The target is Methyltransferase type 11, from Clostridia.

Target sequence: MGKQEEIKFFNDQAKVWDNKITQEHIKVAKDFISEYNIGANNAVLDVGAGTGIIYTIIDNKNLTDYVGIDIAENMVKEFRKKHPEADIRCDDFELECQLEKAFDFVIIFDGIPHFRNLSKLFENAYNNLNKNGKFIIVHSKTRKEFKANQEKNGYNSEKSLIPTDAELIYHSKEKSFTNIIVEDDRYFKFVCEKN

Starting binder sequence: MSVEKELDIYLEKLKKLEEANGGELISEEEHKAFLKEAKKLFKEGKAKAKTEEELKKLKKKYHEVKMFIAVMYDMDFGFDPDDDDDD

Predicted starting complex, target first:
């Protein structure tokens, strides 16, 4: 099943998506947002924004700017219904994606398994960051928990859908990111910095 | 008499169930039961498949059903382009 079928699947799920968000998803999001003071007087690019879990948490933090991007148009529609004033765009962040503004944070929350071209992803993240900005990839599960969930669903592939440390580090260094952090204890987190 | 017909019917039943419950996550017991039924229907279709084209259509529908059940249980799912069905 290809990229277009995956987009159709998200489009079909969009109206019920918010009812699938658990307190653990919210807790993980709040934890890393608090750790980096995301949204507090800074600009945020929310990649794979979906129906707006990150925006809902940060919209009261005196943002200097917010842009959400999701490839699924019905996710964007549901986002706009809840947050009609927010800048949410239907776009493919794995294609050429140069926004007219730069950000202090580029975030992927619970979306990394759906990106197929890591080289382009890291390039776009780098090109849209301010100096000293951070690219932050978080998954609300550890790699072990995600793999166990995949196996419960009958996915027996040896390939992890959360990229390996080596893959993430390689692509970050290839695009000149520095100050790389990888943590996988309570949840998966990868952070790198544009200097 | 398409080999994937029963999986098609099952997928529509699952979609109606999710619509009726507003997309709230299913229990672990429901998750196991839904996957067991999907696998049963897949095996029945596989026993009827006579061509490679029929087998491909069956496998595609089976993956679609498994993916739908996965998202009913947890919003965290993914395609594995290298995933082949058991047997």

All structures, and all verdicts on whether an edit helped, hurt or preserved binding, were computed rather than measured.

## Glutamine at position 18

E18Q was predicted to strengthen binding and became the parent sequence. In the binder's first helix, glutamate had hydrogen-bonded to target Q13 and formed a salt bridge with target K20. Glutamine hydrogen-bonded to both, suggesting that this site needed no negative charge. Binder H63 also gained a hydrogen bond to target Y155.

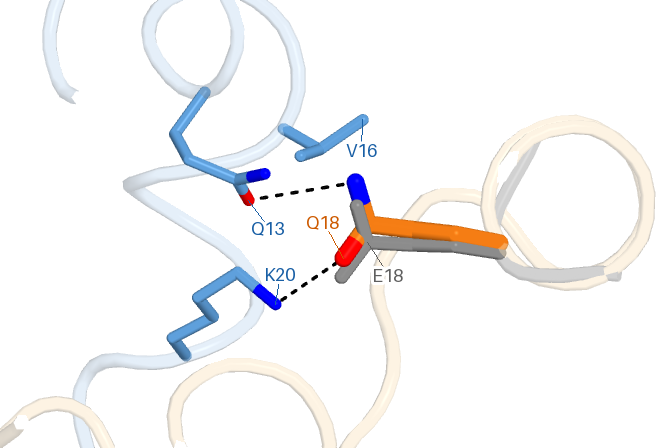
E18Q beside target Q13, V16 and K20, with the old side chain gray, the new one orange and target residues blue. Dashes in these pictures mark polar contacts in a single prediction; only those that persist from model to model count as bonds in the text.

## Asparagine at position 24

E24N left predicted affinity about the same and was not kept. Glutamate and asparagine alike only grazed target N19 from this binder loop, so the charge probably contributed little.

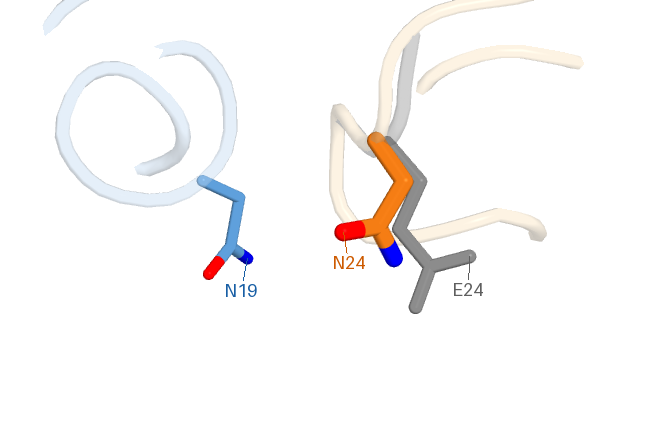
E24N beside target N19.

## Isoleucine at position 25

L25I was predicted to impair binding. Both loop residues rested against target K20, while the bond between binder H63 and target Y155 disappeared. Isoleucine branches closer to the backbone and may have fitted less comfortably, but the contacts gave no clear cause.

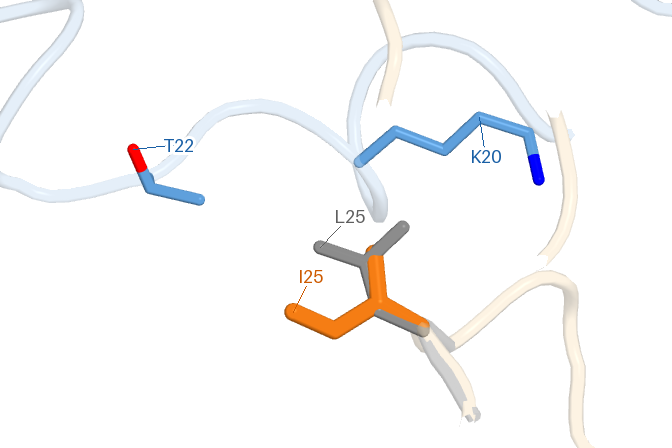
L25I with target K20 and T22.

## Alanine at position 24

With E24A, predicted binding was essentially unchanged, and the parent sequence stood. Alanine, too, merely brushed target N19, reinforcing the impression of a tolerant position. The bond from binder H63 to target Y155 vanished here as well, so its loss alone was a weak explanation for other outcomes.

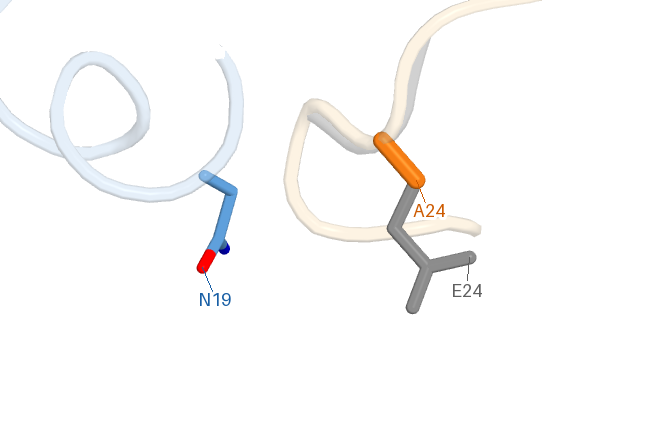
E24A beside target N19.

## Alanine at position 23

Predicted affinity fell with G23A. The binder's loop glycine had made a backbone hydrogen bond to target K20, which alanine exchanged for contact with target V16. Glycine can adopt backbone angles unfavorable to other residues, and that freedom may have let the loop reach K20.

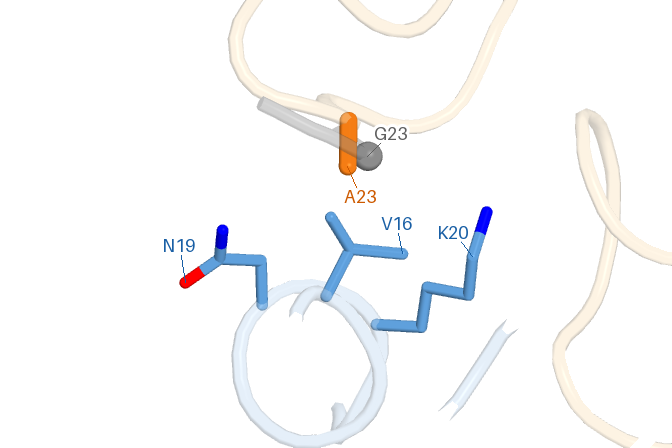
G23A among target V16, N19 and K20.

## Leucine at position 68

F68L made no appreciable difference to predicted binding and was set aside. Phenylalanine, in the binder's third helix, had lain against target F9, whereas leucine only skimmed target F9 and Q13. This aromatic contact was apparently dispensable.

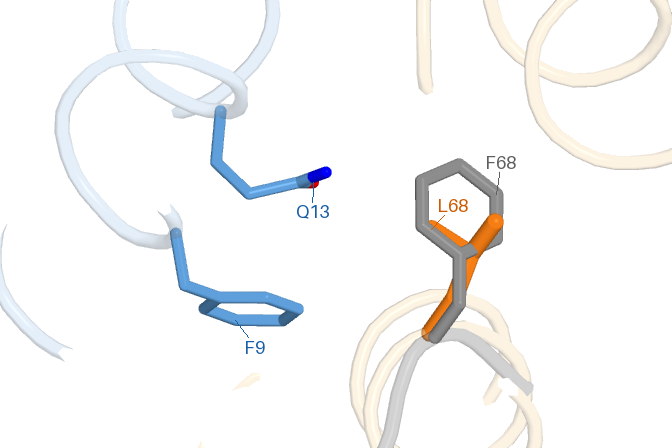
F68L near target F9 and Q13.

## Asparagine at position 18

Q18N gave a far poorer predicted binder. Asparagine retained the hydrogen bonds to target Q13 and K20, but binder H63 lost its hold on target Y155. The bonding partners did not explain so large a drop. Possibly an amide shorter by one methylene could reach them only by shifting the binder.

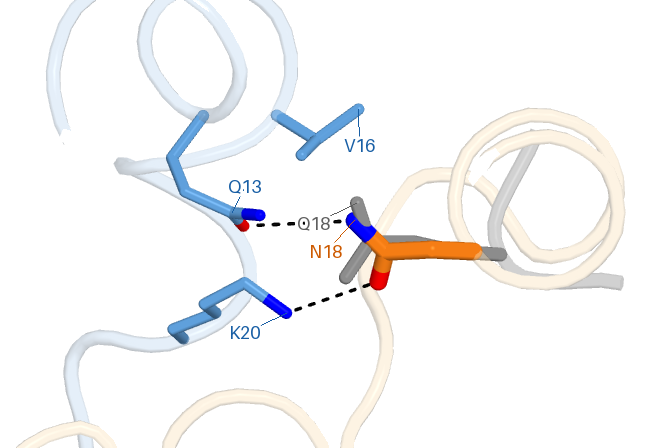
Q18N with target Q13, V16 and K20.

## Arginine at position 31

H31R was predicted to weaken binding. Histidine, in the binder's second helix, had leaned on target K152 and hydrogen-bonded to target N153. Arginine added a bond to target N149 but brought positive charge close to K152. Repulsion may have outweighed the gain, and the backbone bond from binder G23 to target K20 was also lost.

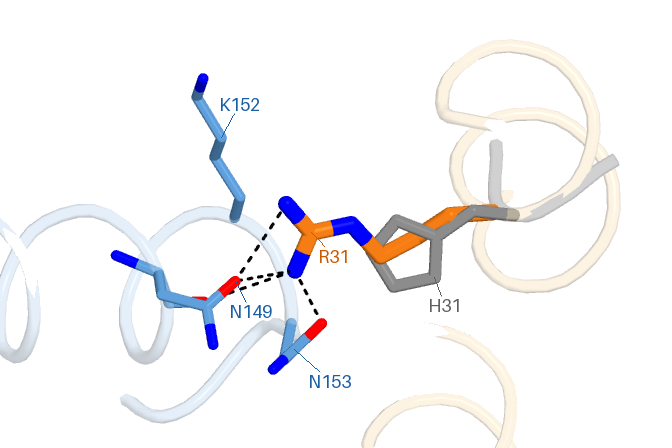
H31R near target N149, K152 and N153.

## Alanine at position 71

V71A lowered predicted affinity. From the binder's third helix, valine had nestled among target F9, Q13, W17 and K20. Alanine kept the backbone hydrogen bond to K20 but otherwise reached only F9, probably leaving this partly aromatic pocket underfilled.

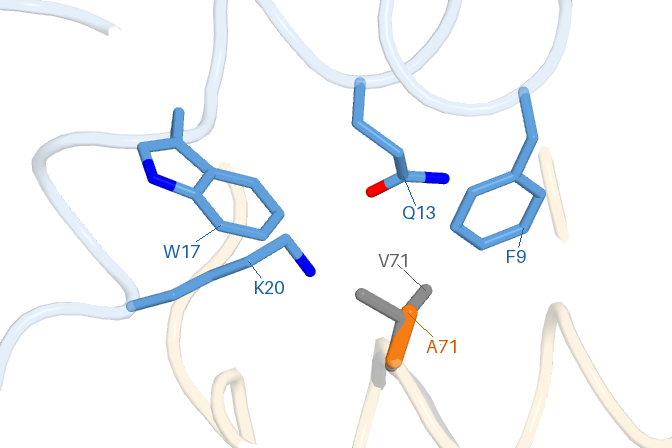
V71A among target F9, Q13, W17 and K20.

## Glycine at position 67

The M67G variant was a poorer predicted binder. Methionine, also in the third helix, had covered target M1 and F9, while glycine made only glancing contact with target F9 and Y155. Binder V71 lost touch with target W17 too. Reduced nonpolar burial and glycine's tendency to loosen helices could both have contributed.

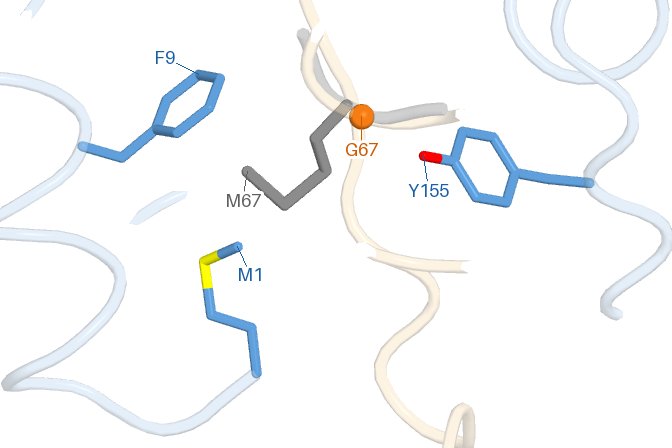
M67G with target M1, F9 and Y155.

## Tyrosine at position 72

M72Y was predicted to impair binding. Both residues sat at the fringe of the interface, scarcely reaching target K20 from the third helix. Elsewhere, binder D74 and D83 actually gained contacts, so the contact pattern left the decline unexplained.

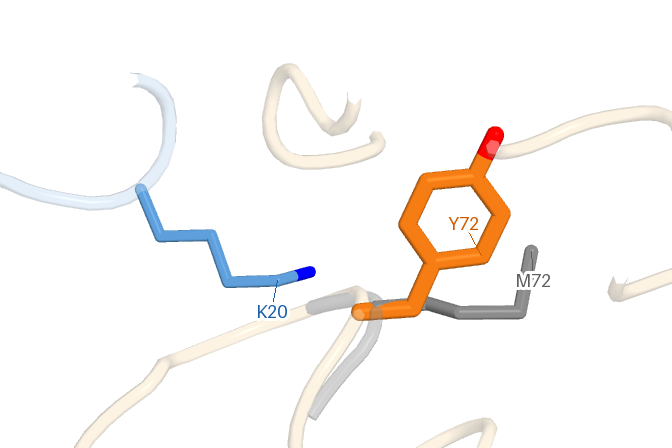
M72Y near target K20.

## Tyrosine at position 83

Predicted affinity rose with D83Y, which joined E18Q in the parent sequence. Aspartate, in the binder's acidic tail, had touched target Y155. Tyrosine extended across target Y155, N156 and S157 and hydrogen-bonded to the N156 backbone. A broad ring with a polar tip plausibly suited this target loop.

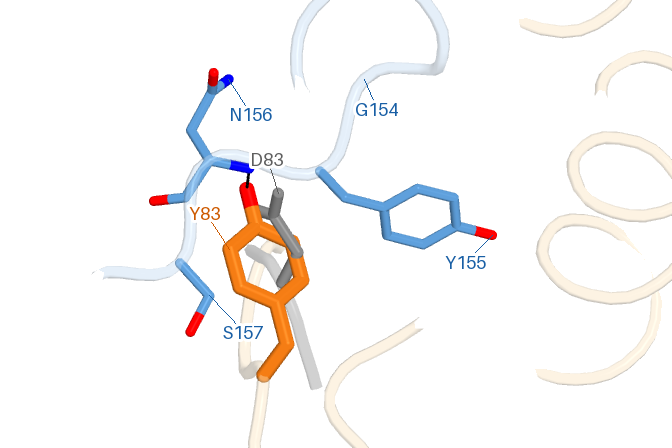
D83Y alongside target G154, Y155, N156 and S157.

## Proline at position 75

M75P roughly preserved predicted binding and was not carried forward. Methionine had reached from a binder loop to target W17, K20, I21 and H25, and proline retained all but I21. Nearby, binder F79 moved from target Y155 toward target E6, F10 and H114. The compact nonpolar ring seemed an adequate substitute.

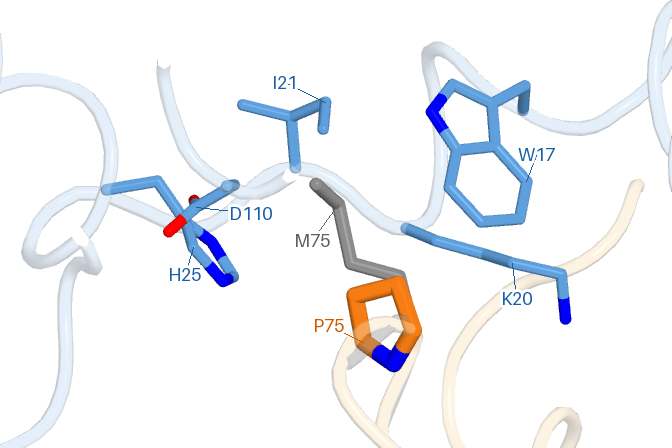
M75P with target W17, K20, I21, H25 and D110.

## Glutamate at position 76

D76E was predicted to weaken binding severely. The binder's loop aspartate had hydrogen-bonded to target H139, paired with the charge of target K141, touched target F146 and made a backbone bond to target N149. Glutamate lost the N149 bond and approached the like-charged target D110. The binder also shifted, and its D80 let go of target S157. The extra length probably mattered, since the charge was unchanged.

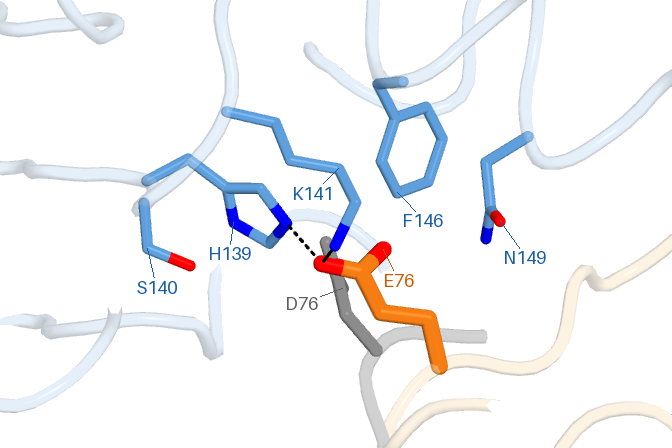
D76E among target H139, S140, K141, F146 and N149.

## Phenylalanine at position 60

K60F was predicted to improve binding and entered the parent sequence. Lysine, in the binder's third helix, had formed a salt bridge with target E5. Phenylalanine instead settled against target M1, which binder M67 no longer touched, while binder F79 left target Y155 for target E6, F9 and F10. Nonpolar contact in this region may have been worth more than the ion pair.

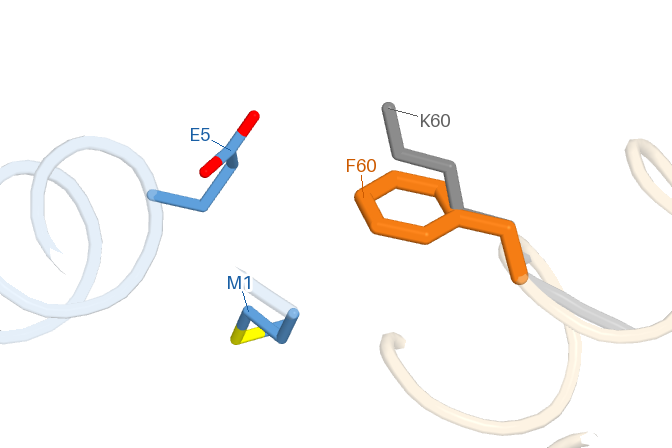
K60F beside target M1 and E5.

## Glycine at position 71

Predicted affinity fell sharply with V71G. The backbone bond to target K20 survived, but valine's packing against target F9, Q13, W17 and K20 was gone, and binder F79 lost target F9 and F10. Together with V71A, this suggested that the pocket needed side-chain bulk, although glycine may also have destabilized the helix.

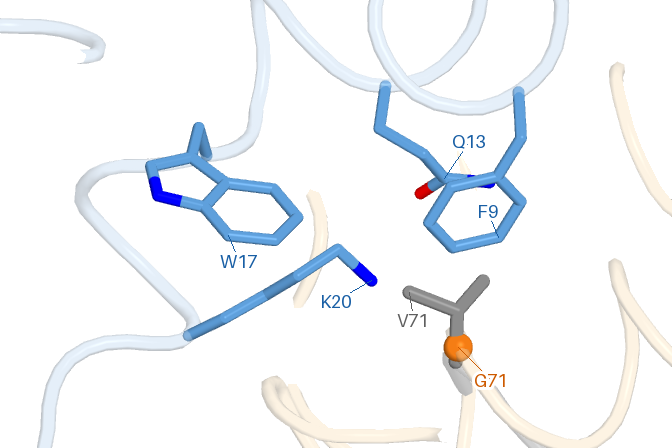
V71G among target F9, Q13, W17 and K20.

## What the predictions favor

The best design carried E18Q + K60F + D83Y and was a far better predicted binder than the start, with a confidently modelled interface.

Final binder sequence: MSVEKELDIYLEKLKKLQEANGGELISEEEHKAFLKEAKKLFKEGKAKAKTEEELKKLKFKYHEVKMFIAVMYDMDFGFDPDYDDDD

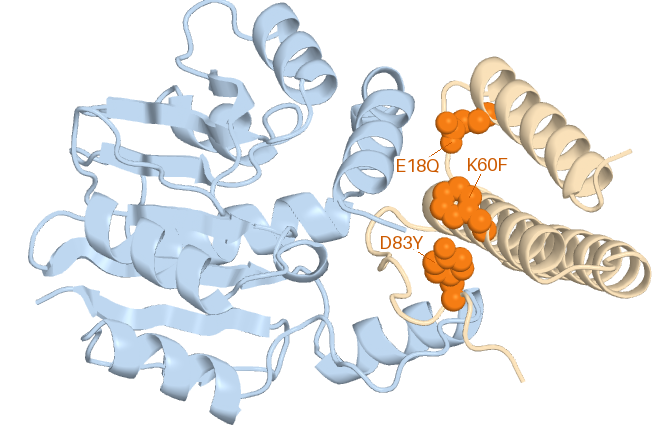
The final complex, with the target pale blue, the binder pale orange and side chains that differ from the start as orange spheres.

The predictions favor nonpolar cover over the target's M1, F9, F10 and W17, supplied by binder F60, M67, V71, M75, F77 and F79. Valine at 71 and methionine at 67 outperformed smaller replacements, whereas position 75 accepted proline. Binder F77 and F79 were never varied, so their importance rests on modelled contacts alone.

At the polar sites, length and shape appear to matter as well as charge. The predictions favor binder Q18 for target Q13 and K20, G23 and L25 beside target K20, H31 by target K152 and N153, and the short acid D76 at target H139 and K141. Tyrosine was preferred at binder position 83, although in the final model the tail met target Y155 to S157 through D80, P81 and D82 instead, leaving the source of that benefit uncertain.

Binder positions 24 and 68 tolerated the substitutions tried. The predictions argue against shortening the amide at 18, lengthening the acid at 76, stripping bulk from 67 or 71, and placing arginine at 31 near target K152. They also disfavor alanine at 23 and, for less evident reasons, isoleucine at 25 and tyrosine at 72.